# A nanobody against an Acinetobacter blue-light sensor

The starting design was a 126-residue nanobody that sat with its long CDR3 across the strands and a neighboring helix of its target, an Acinetobacter protein of the "sensors of blue-light using FAD" family.

Target sequence: MKIQSSYFGLVVLQEDETLVETLHSLQNLILNFSHTNHITGVFYYANLSFYHCIEGESDVVERLLFALNKLNKLGSITHINTIDDLNESLYSEWSMRYVKKESVIFGFFKERNIFRFTPLCLSKKDQKKLVDVIATQFTIAKKKTYKRGYKVRNLIL

Starting nanobody: QVQLVESGGGLVQPGGSLRLSCAASGSDADEFYTGWYRQAPGKQRELVAHISSDDDTYYADSVKGRFTISRDNAKNTVYLQMNSLKPEDTAVYYCNEGSVIPADDDTDEIKLGESWGQGTQVTVSS

The two are predicted to dock like this:
């Protein structure tokens, strides 16, 4: 059964590792796993915090989560939502992305007078709203790119 | 390929100040992160401070209030101002950078790989 599961949490730096080394370890594990097992999704990072959306077969998603737990570079992991019987993947591949201050994702925090990417500091209600905002924003961007088999060339203001 | 050059190290007395520079050149990719690390003889490398492309900062507890990290985007340079220096600040200081490229949404994709400078020696001795 294909699912989509989403999580918030923290990136944990070990004493002798750089941030880039830590993110690289996470990225390598997930990319290698995703290529072999048909996992798609997104890992949004900023401010030692993350949002991870994972799409794939349920047993494969569980195995990835287990491997991530053993890697021990993530902490305070909070499950937010799971969609069962997923008909169509939201993401075409897995990628790791930085949440810059100009993004719609960061705008969700600014609207609440929060000026750092801190999903774990949101109420449960606002965490679920943020997941919806993320999914909606990506769907809009995808439509701009893939409209009727053509690349949409321009910004829609 | 990004090249990083550290400068500004030297010998100072306790209570003195130094300003380290990390200058970047070579790559078209933007950075999302620049960090200062230090390594004393016989010790593990440790994070001192970092700054994001959005000017969010972090400081290790041992340097908080004494060190300040800042960015000059026009010069592609990140600075570490070190005040009230102590003998335990003696180390080789390295800068490290992570980079991004534009993604298909309004975020940036984190580019794999990291860049290091060769380090600059800071010695605090009376």
């Amino acid at each position: 059964m294909k699912i989509q599961s989403s999580y918030f949490g923290l990136v944990v730096l070990q004493e002798d590792e750089t941030l880039v080394e830590t993110l690289h370890s996470l990225q390598n594990l997930i990319l290698n796993f995703s290529h072999t097992n048909h996992i798609t999704g997104v890992f949004y990072y900023a401010n030692l915090s993350f949002y991870h959306c994972i799409e794939g077969e349920s047993d494969v998603v569980e195995r990835l989560l287990f491997a991530l737990n053993k890697l021990n570079k993530l902490g305070s992991i909070t499950h937010i939502n799971t969609i069962d019987d997923l008909n169509e993947s939201l993401y075409s591949e897995w990628s790791m992305r930085y949440v810059k201050k100009e993004s719609v994702i960061f705008g969700f925090f600014k609207e609440r007078n929060i000026f750092r990417f801190t999903p774990l500091c949101l109420s449960k209600k606002d965490q679920k709203k943020l997941v919806d905002v993320i999914a909606t924003q990506f769907t809009i961007a995808k439509k701009k790119t893939y409209k009727r088999g053509y690349k949409v060339r321009n910004l829609i203001l | 390929q990004v090249q990083l050059v550290e400068s500004g190290g030297g010998l100072v007395q306790p209570g003195g100040s130094l300003r380290l520079s990390c200058a970047a050149s070579g790559s078209d990719a933007d950075e999302f992160y620049t960090g200062w690390y230090r390594q004393a003889p016989g010790k593990q490398r440790e994070l001192v401070a970092h700054i994001s492309s959005d000017d969010d900062t972090y400081y290790a507890d041992s340097v908080k209030g004494r060190f300040t990290i800042s960015r000059d985007n026009a010069k592609n340079t990140v600075y570490l101002q070190m005040n009230s220096l102590k003998p335990e600040d003696t180390a080789v200081y390295y800068c490290n950078e992570g980079s991004v490229i534009p993604a298909d949404d309004d975020t940036d994709e984190i580019k794999l790989g990291e860049s290091w400078g060769q380090g600059t020696q800071v010695t605090v001795s009376s």

All structures and binding changes here were computed predictions, not measurements. Numbering is sequential along each chain, with no antibody scheme.

In CDR3, D104 and D105 formed salt bridges with target R97, while D108 and I110 paired their backbones with target Y98 and M96. CDR1 lay against target L19, V20 and L23, CDR2 reached target K101, and framework residues Y37 and W116 rested on target T18. This was the first working design, meaning the best so far, on which each new design was built.

## The acidic CDR3 and its neighboring loops

In the modelled complex, F to Y at position 32 with D to E at position 108 bound far less favorably than the working design. Binder F32 had nestled against target L23, Y45 and Y98, and D108 had formed a salt bridge with target K100. Both mutations were conservative, yet no reliable pose emerged to show which mattered.

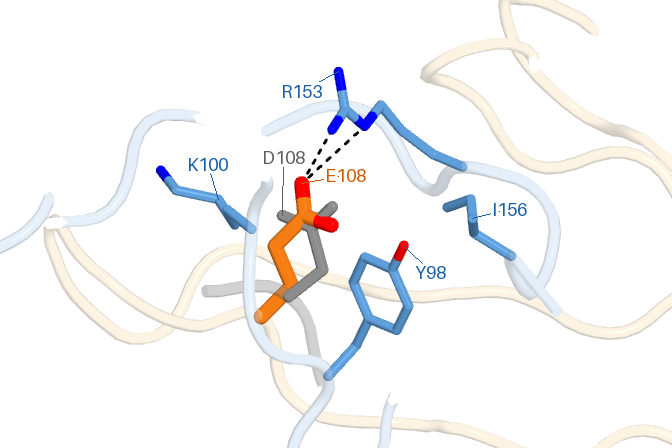
D to E at position 108, with the old side chain gray, the new one orange, and target residues including Y98 and K100 blue. These views use one predicted model apiece and draw its polar contacts as dashes; a bond that most other predictions lack is treated as absent in the text.

The predicted verdict on D to Y at position 104 with E to F at position 114 was greatly reduced binding. Binder E114 had sat near the like-charged target E21, but any relief came with removing the D104 charge that paired with target R97. The binder could not be placed with confidence.

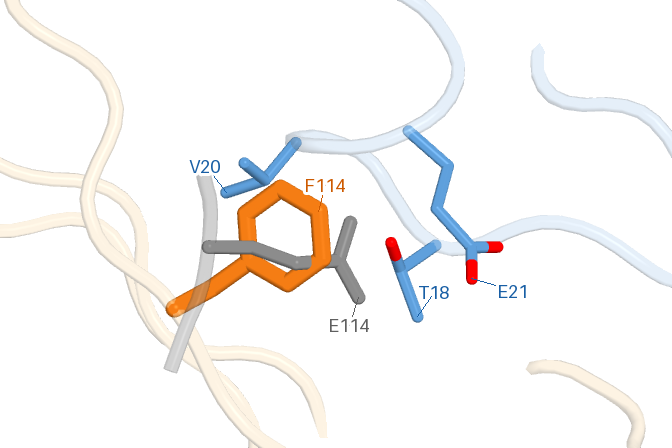
E to F at position 114, with target T18, V20 and E21.

Versus the working design, E to F at position 109 was predicted to bind far worse. Binder E109 had only grazed target S95, M96 and R97, and the new pose was uncertain, so the contacts did not explain the drop.

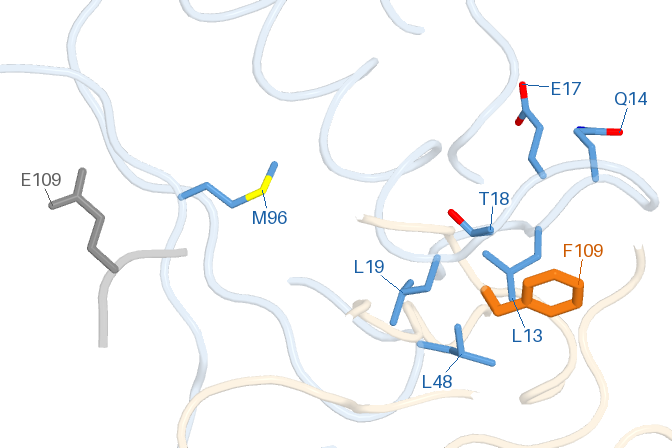
E to F at position 109, laid onto the earlier pose, with target residues including L19, L48 and M96.

As for S to N at position 53 with D to L at position 108, the binder ended up with much weaker predicted binding and no dependable pose. Binder S53 had only brushed target Y98. Leucine could not keep the D108 salt bridge to target K100, a plausible cost.

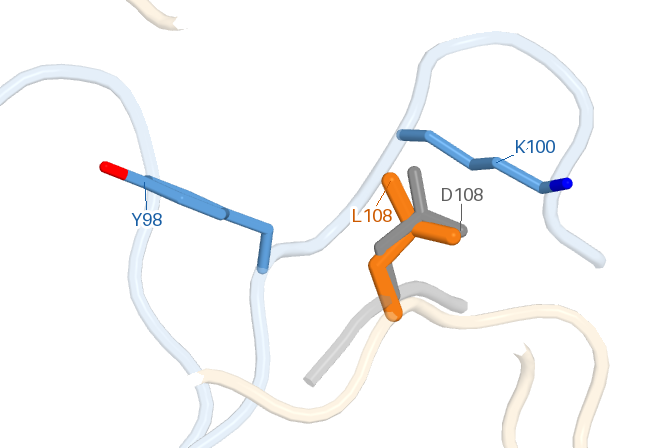
D to L at position 108, with target Y98 and K100.

Introducing D to K at position 54 and T to L at position 107 gave far looser predicted binding. Binder D54 had hydrogen bonded to target Y98 and K101, and T107 had leaned on target Y44. A lysine beside target K101 may have been repelled, though the pose was too uncertain to tell.

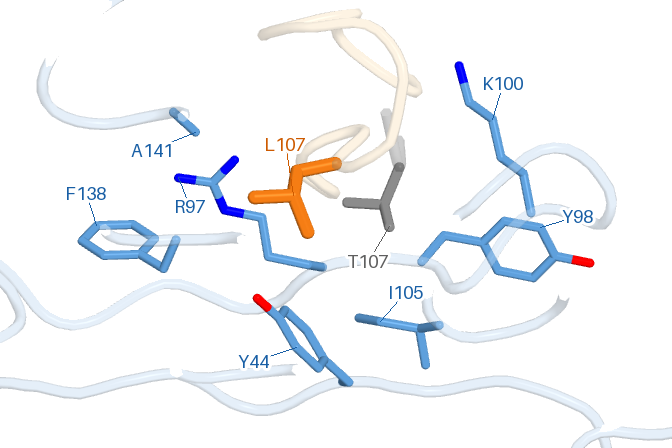
T to L at position 107, with target residues including Y44, R97 and I105.

The design combining D to G at position 106, T to S at position 107 and L to Y at position 112 bound far less favorably when modelled. In a different pose, binder Y112 added contact with target V20 and L23. However, the smaller G106 lost the hydrogen bond to target V104, and S107 only skimmed target Y44, perhaps outweighing that gain.

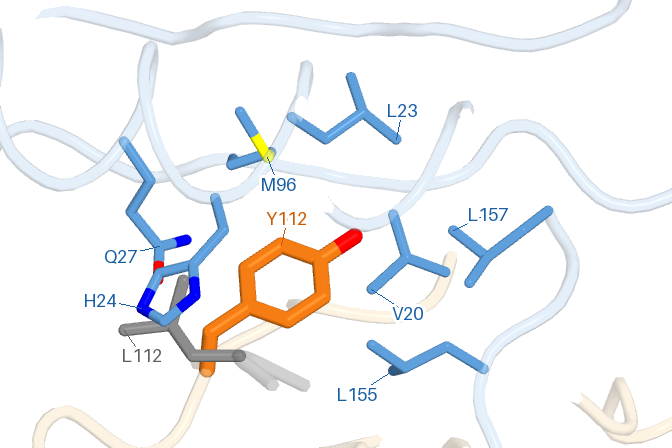
L to Y at position 112, with target residues including V20, L23, H24 and Q27.

For Y to E at position 33, S to F at position 52 and D to G at position 104, the computed verdict was sharply reduced binding, without a trustworthy pose. A charge replaced the ring lying on target L19 and V20, bulk was added near target Y98, and a partner of target R97 disappeared. Any of these could have hurt.

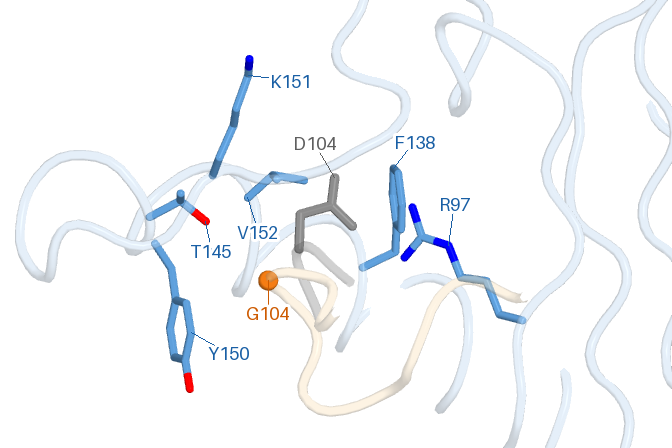
D to G at position 104, with target residues including R97, F138 and T145.

Against the working design, D to Q at position 54, D to E at position 106 and T to V at position 107 together were predicted to bind much worse. The aspartates had hydrogen bonded to the target backbone at K101 and V104. Longer side chains might have spoiled that geometry, but no convincing pose was available to check.

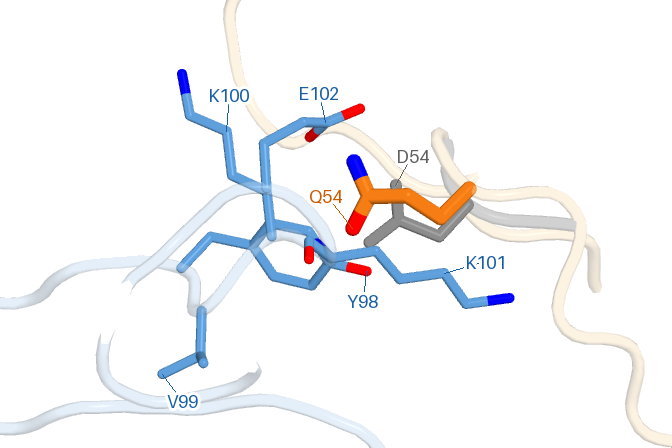
D to Q at position 54, laid onto the earlier pose, with target Y98 through E102.

With Y to R at position 33, T to Y at position 57 and D to H at position 106, predicted binding ended up far worse and the placement unclear. Binder T57 had hardly reached target R116. Arginine may have suited the nonpolar target L19 and V20 poorly, and histidine may have lost the bond to target V104.

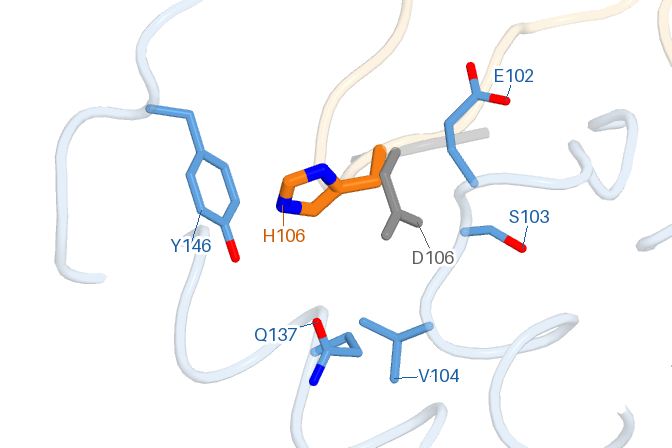
D to H at position 106, with target residues including E102, S103 and V104.

## Position 107 and the target strands

Introducing T to I at position 107 gave looser predicted binding. The pose shifted, and binder I107 left target Y44 without finding a lasting partner. New contacts appeared, including a salt bridge from binder D30 to target K100, but binder D54 lost its hydrogen bond to target Y98.

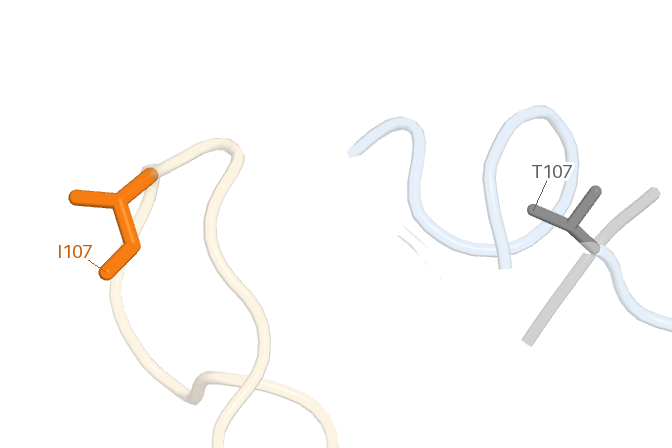
T to I at position 107, with the old binder laid onto the new pose and no target residue near enough to draw.

In the modelled complex, T to L at position 107 bound more favorably, and this became the working design. Binder L107 kept contact with target Y44, added R97 and I105, and hydrogen bonded to R97 through its backbone. This apparently outweighed losses that included the salt bridge from binder D104 to target R97. Leucine branches farther from the backbone than isoleucine, which may explain their different fit. The same leucine had been present in the poor design with K54, so that pairing had hidden a useful mutation.

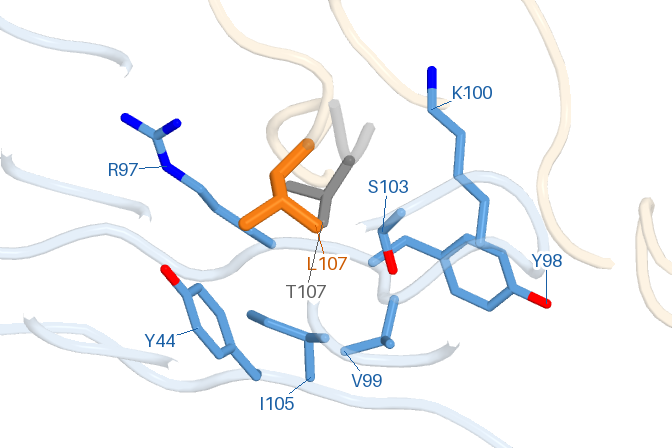
T to L at position 107, with target residues including Y44, R97, Y98 and I105.

## The base of CDR3 and the target helix

The predicted verdict on G to E at position 98 was greatly reduced binding. Binder G98 had lightly touched target V20. Glutamate may have lacked room in this loop, though no reliable pose showed it.

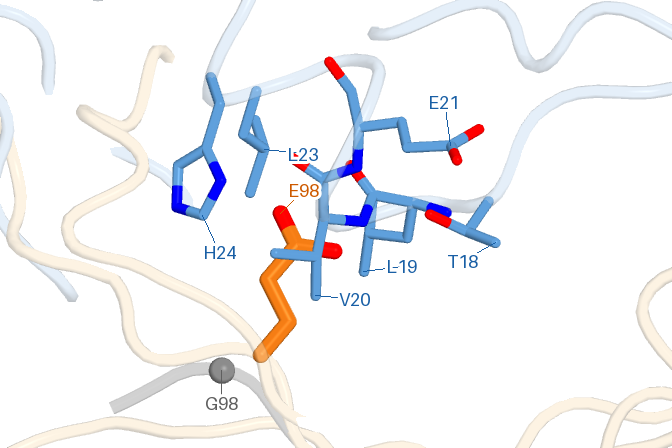
G to E at position 98, laid onto the earlier pose, with target residues including T18, L19 and V20.

Versus the working design, S to N at position 53, G to E at position 98 and I to G at position 101 together were predicted to bind better, and all were carried forward. In a shifted pose, binder E98 hydrogen bonded to target T18 and the backbone of L19 and V20. Exposed amides at the start of a helix generally suit a carboxylate. Binder N53 made no lasting contact and G101 only brushed target Y98, while binder D30 and E31 replaced F32 against target Y98 and Y45. Since E98 alone had fared badly, its effect depended on its companions. Glycine may have let the loop rearrange, but that mutation was never isolated.

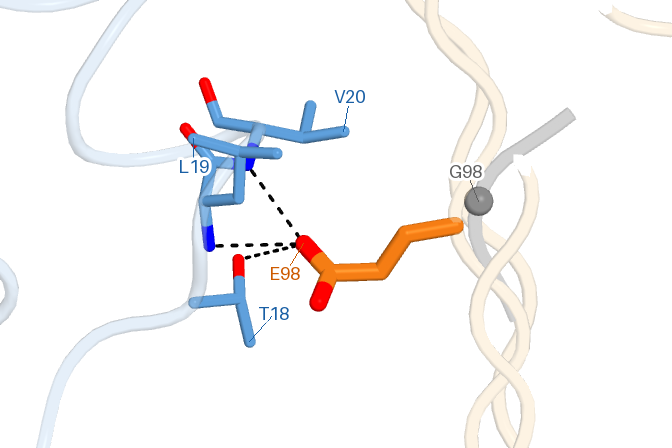
G to E at position 98, with the old binder laid onto the new pose beside target T18, L19 and V20.

## The middle of CDR3 and the interface rim

As for D to Q at position 106 with G to S at position 113, the binder ended up with better predicted binding, and both joined the working design. Binder D106 had by then only grazed target K100, whereas Q106 rested against target I156. Position 113 stayed at the fringe of target V20. In CDR2, H50 and Y58 gained contact with target L13, and D54 with target R116, so some benefit may have been indirect.

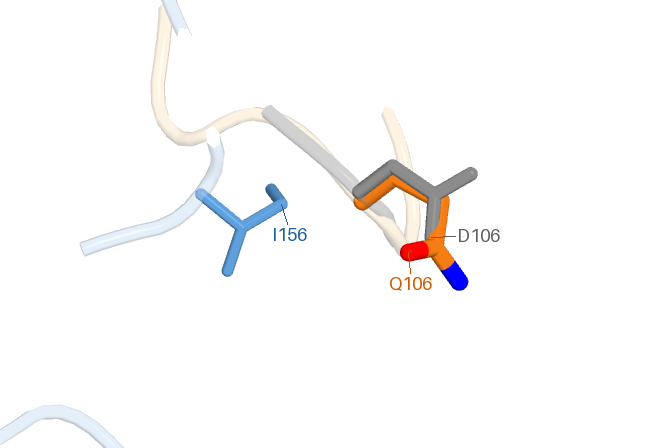
D to Q at position 106, with target I156.

Introducing D to Y at position 108 gave far looser predicted binding and no credible pose. In the working design, binder D108 hydrogen bonded to target Y44, formed a salt bridge with R97 and paired with the Y98 backbone. The site probably needed a short acid, consistent with the earlier designs carrying glutamate or leucine there.

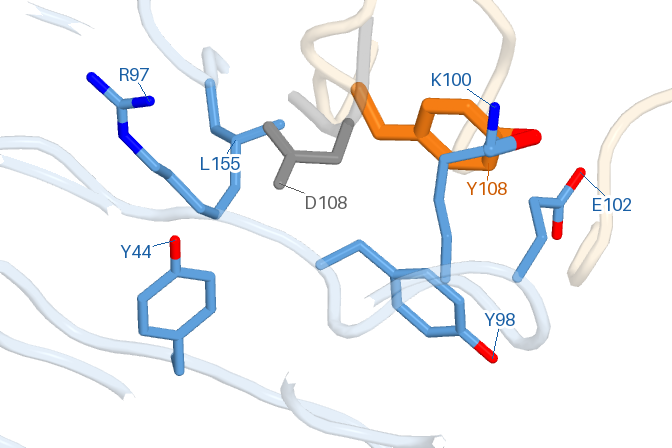
D to Y at position 108, with target residues including Y44, R97, Y98 and K100.

When modelled, D to I at position 30, Y to V at position 58 and P to V at position 102 together bound less favorably. Binder I30 added contact with target K100, and V102 kept proline's partners, target Y98 and K100. But the smaller V58 and binder H50 both lost their packing against target L13, and binder V100 left target L23, which may have cost more than was gained.

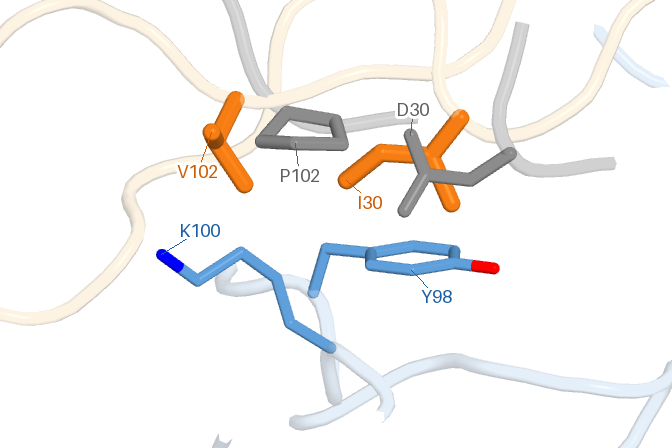
P to V at position 102 and D to I at position 30, with target Y98 and K100.

The computed verdict on D to A at position 54 was essentially unchanged binding, and the working design kept its aspartate. Binder D54 had lain against target R116, which alanine scarcely reached, suggesting that this contact contributed little.

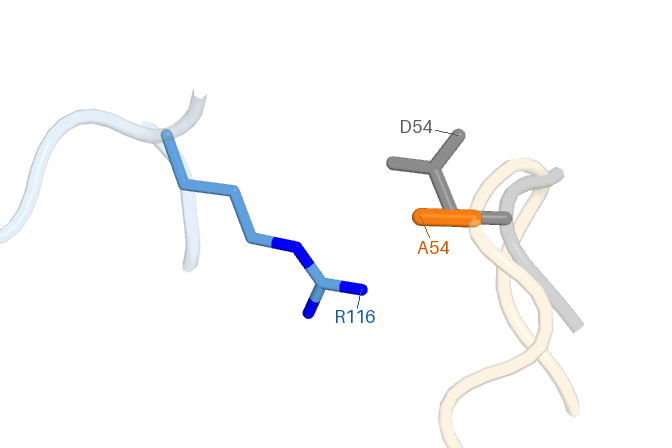
D to A at position 54, with target R116.

## The interface as a whole

The best design carried S to N at position 53, G to E at position 98, I to G at position 101, D to Q at position 106, T to L at position 107 and G to S at position 113. It was predicted to bind far better than the start, with a confidently modelled interface.

Final nanobody: QVQLVESGGGLVQPGGSLRLSCAASGSDADEFYTGWYRQAPGKQRELVAHISNDDDTYYADSVKGRFTISRDNAKNTVYLQMNSLKPEDTAVYYCNEESVGPADDQLDEIKLSESWGQGTQVTVSS

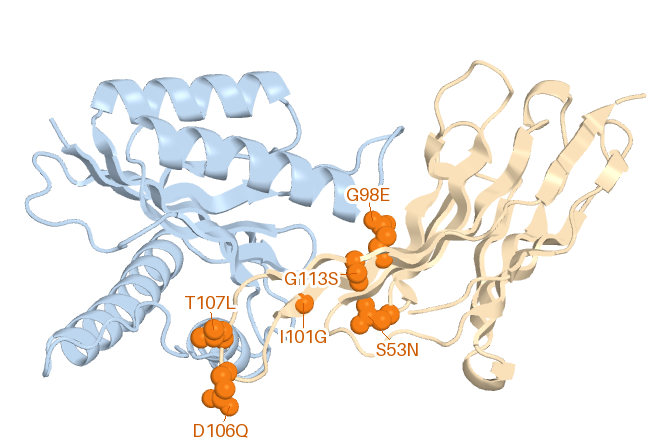
The whole final complex, with the target pale blue, the binder pale orange and side chains that differ from the start as orange spheres.

The predictions favored a binder that gripped both the target's strands and its helix. On the strands, that meant a short acid at binder position 108 for target Y44 and R97, with nonpolar I110 against target Y45 and M96. At the helix, it meant binder E98 at the exposed backbone, favored only alongside N53 and G101, with nonpolar V100 and L112 on target L23 and aromatic Y37 and W116 on target T18. Leucine was favored over threonine or isoleucine at position 107, although it was no longer a main contact in the final pose. At the rim, the favored design set Q106 on target I156 and aromatic Y58 on target L13, while position 54 tolerated alanine.

The predictions argued against replacing binder D108, placing phenylalanine at position 109, or adding E98 alone. Charged residues at position 33 and a smaller side chain at position 58 also looked unfavorable, though these were only tried together with other mutations.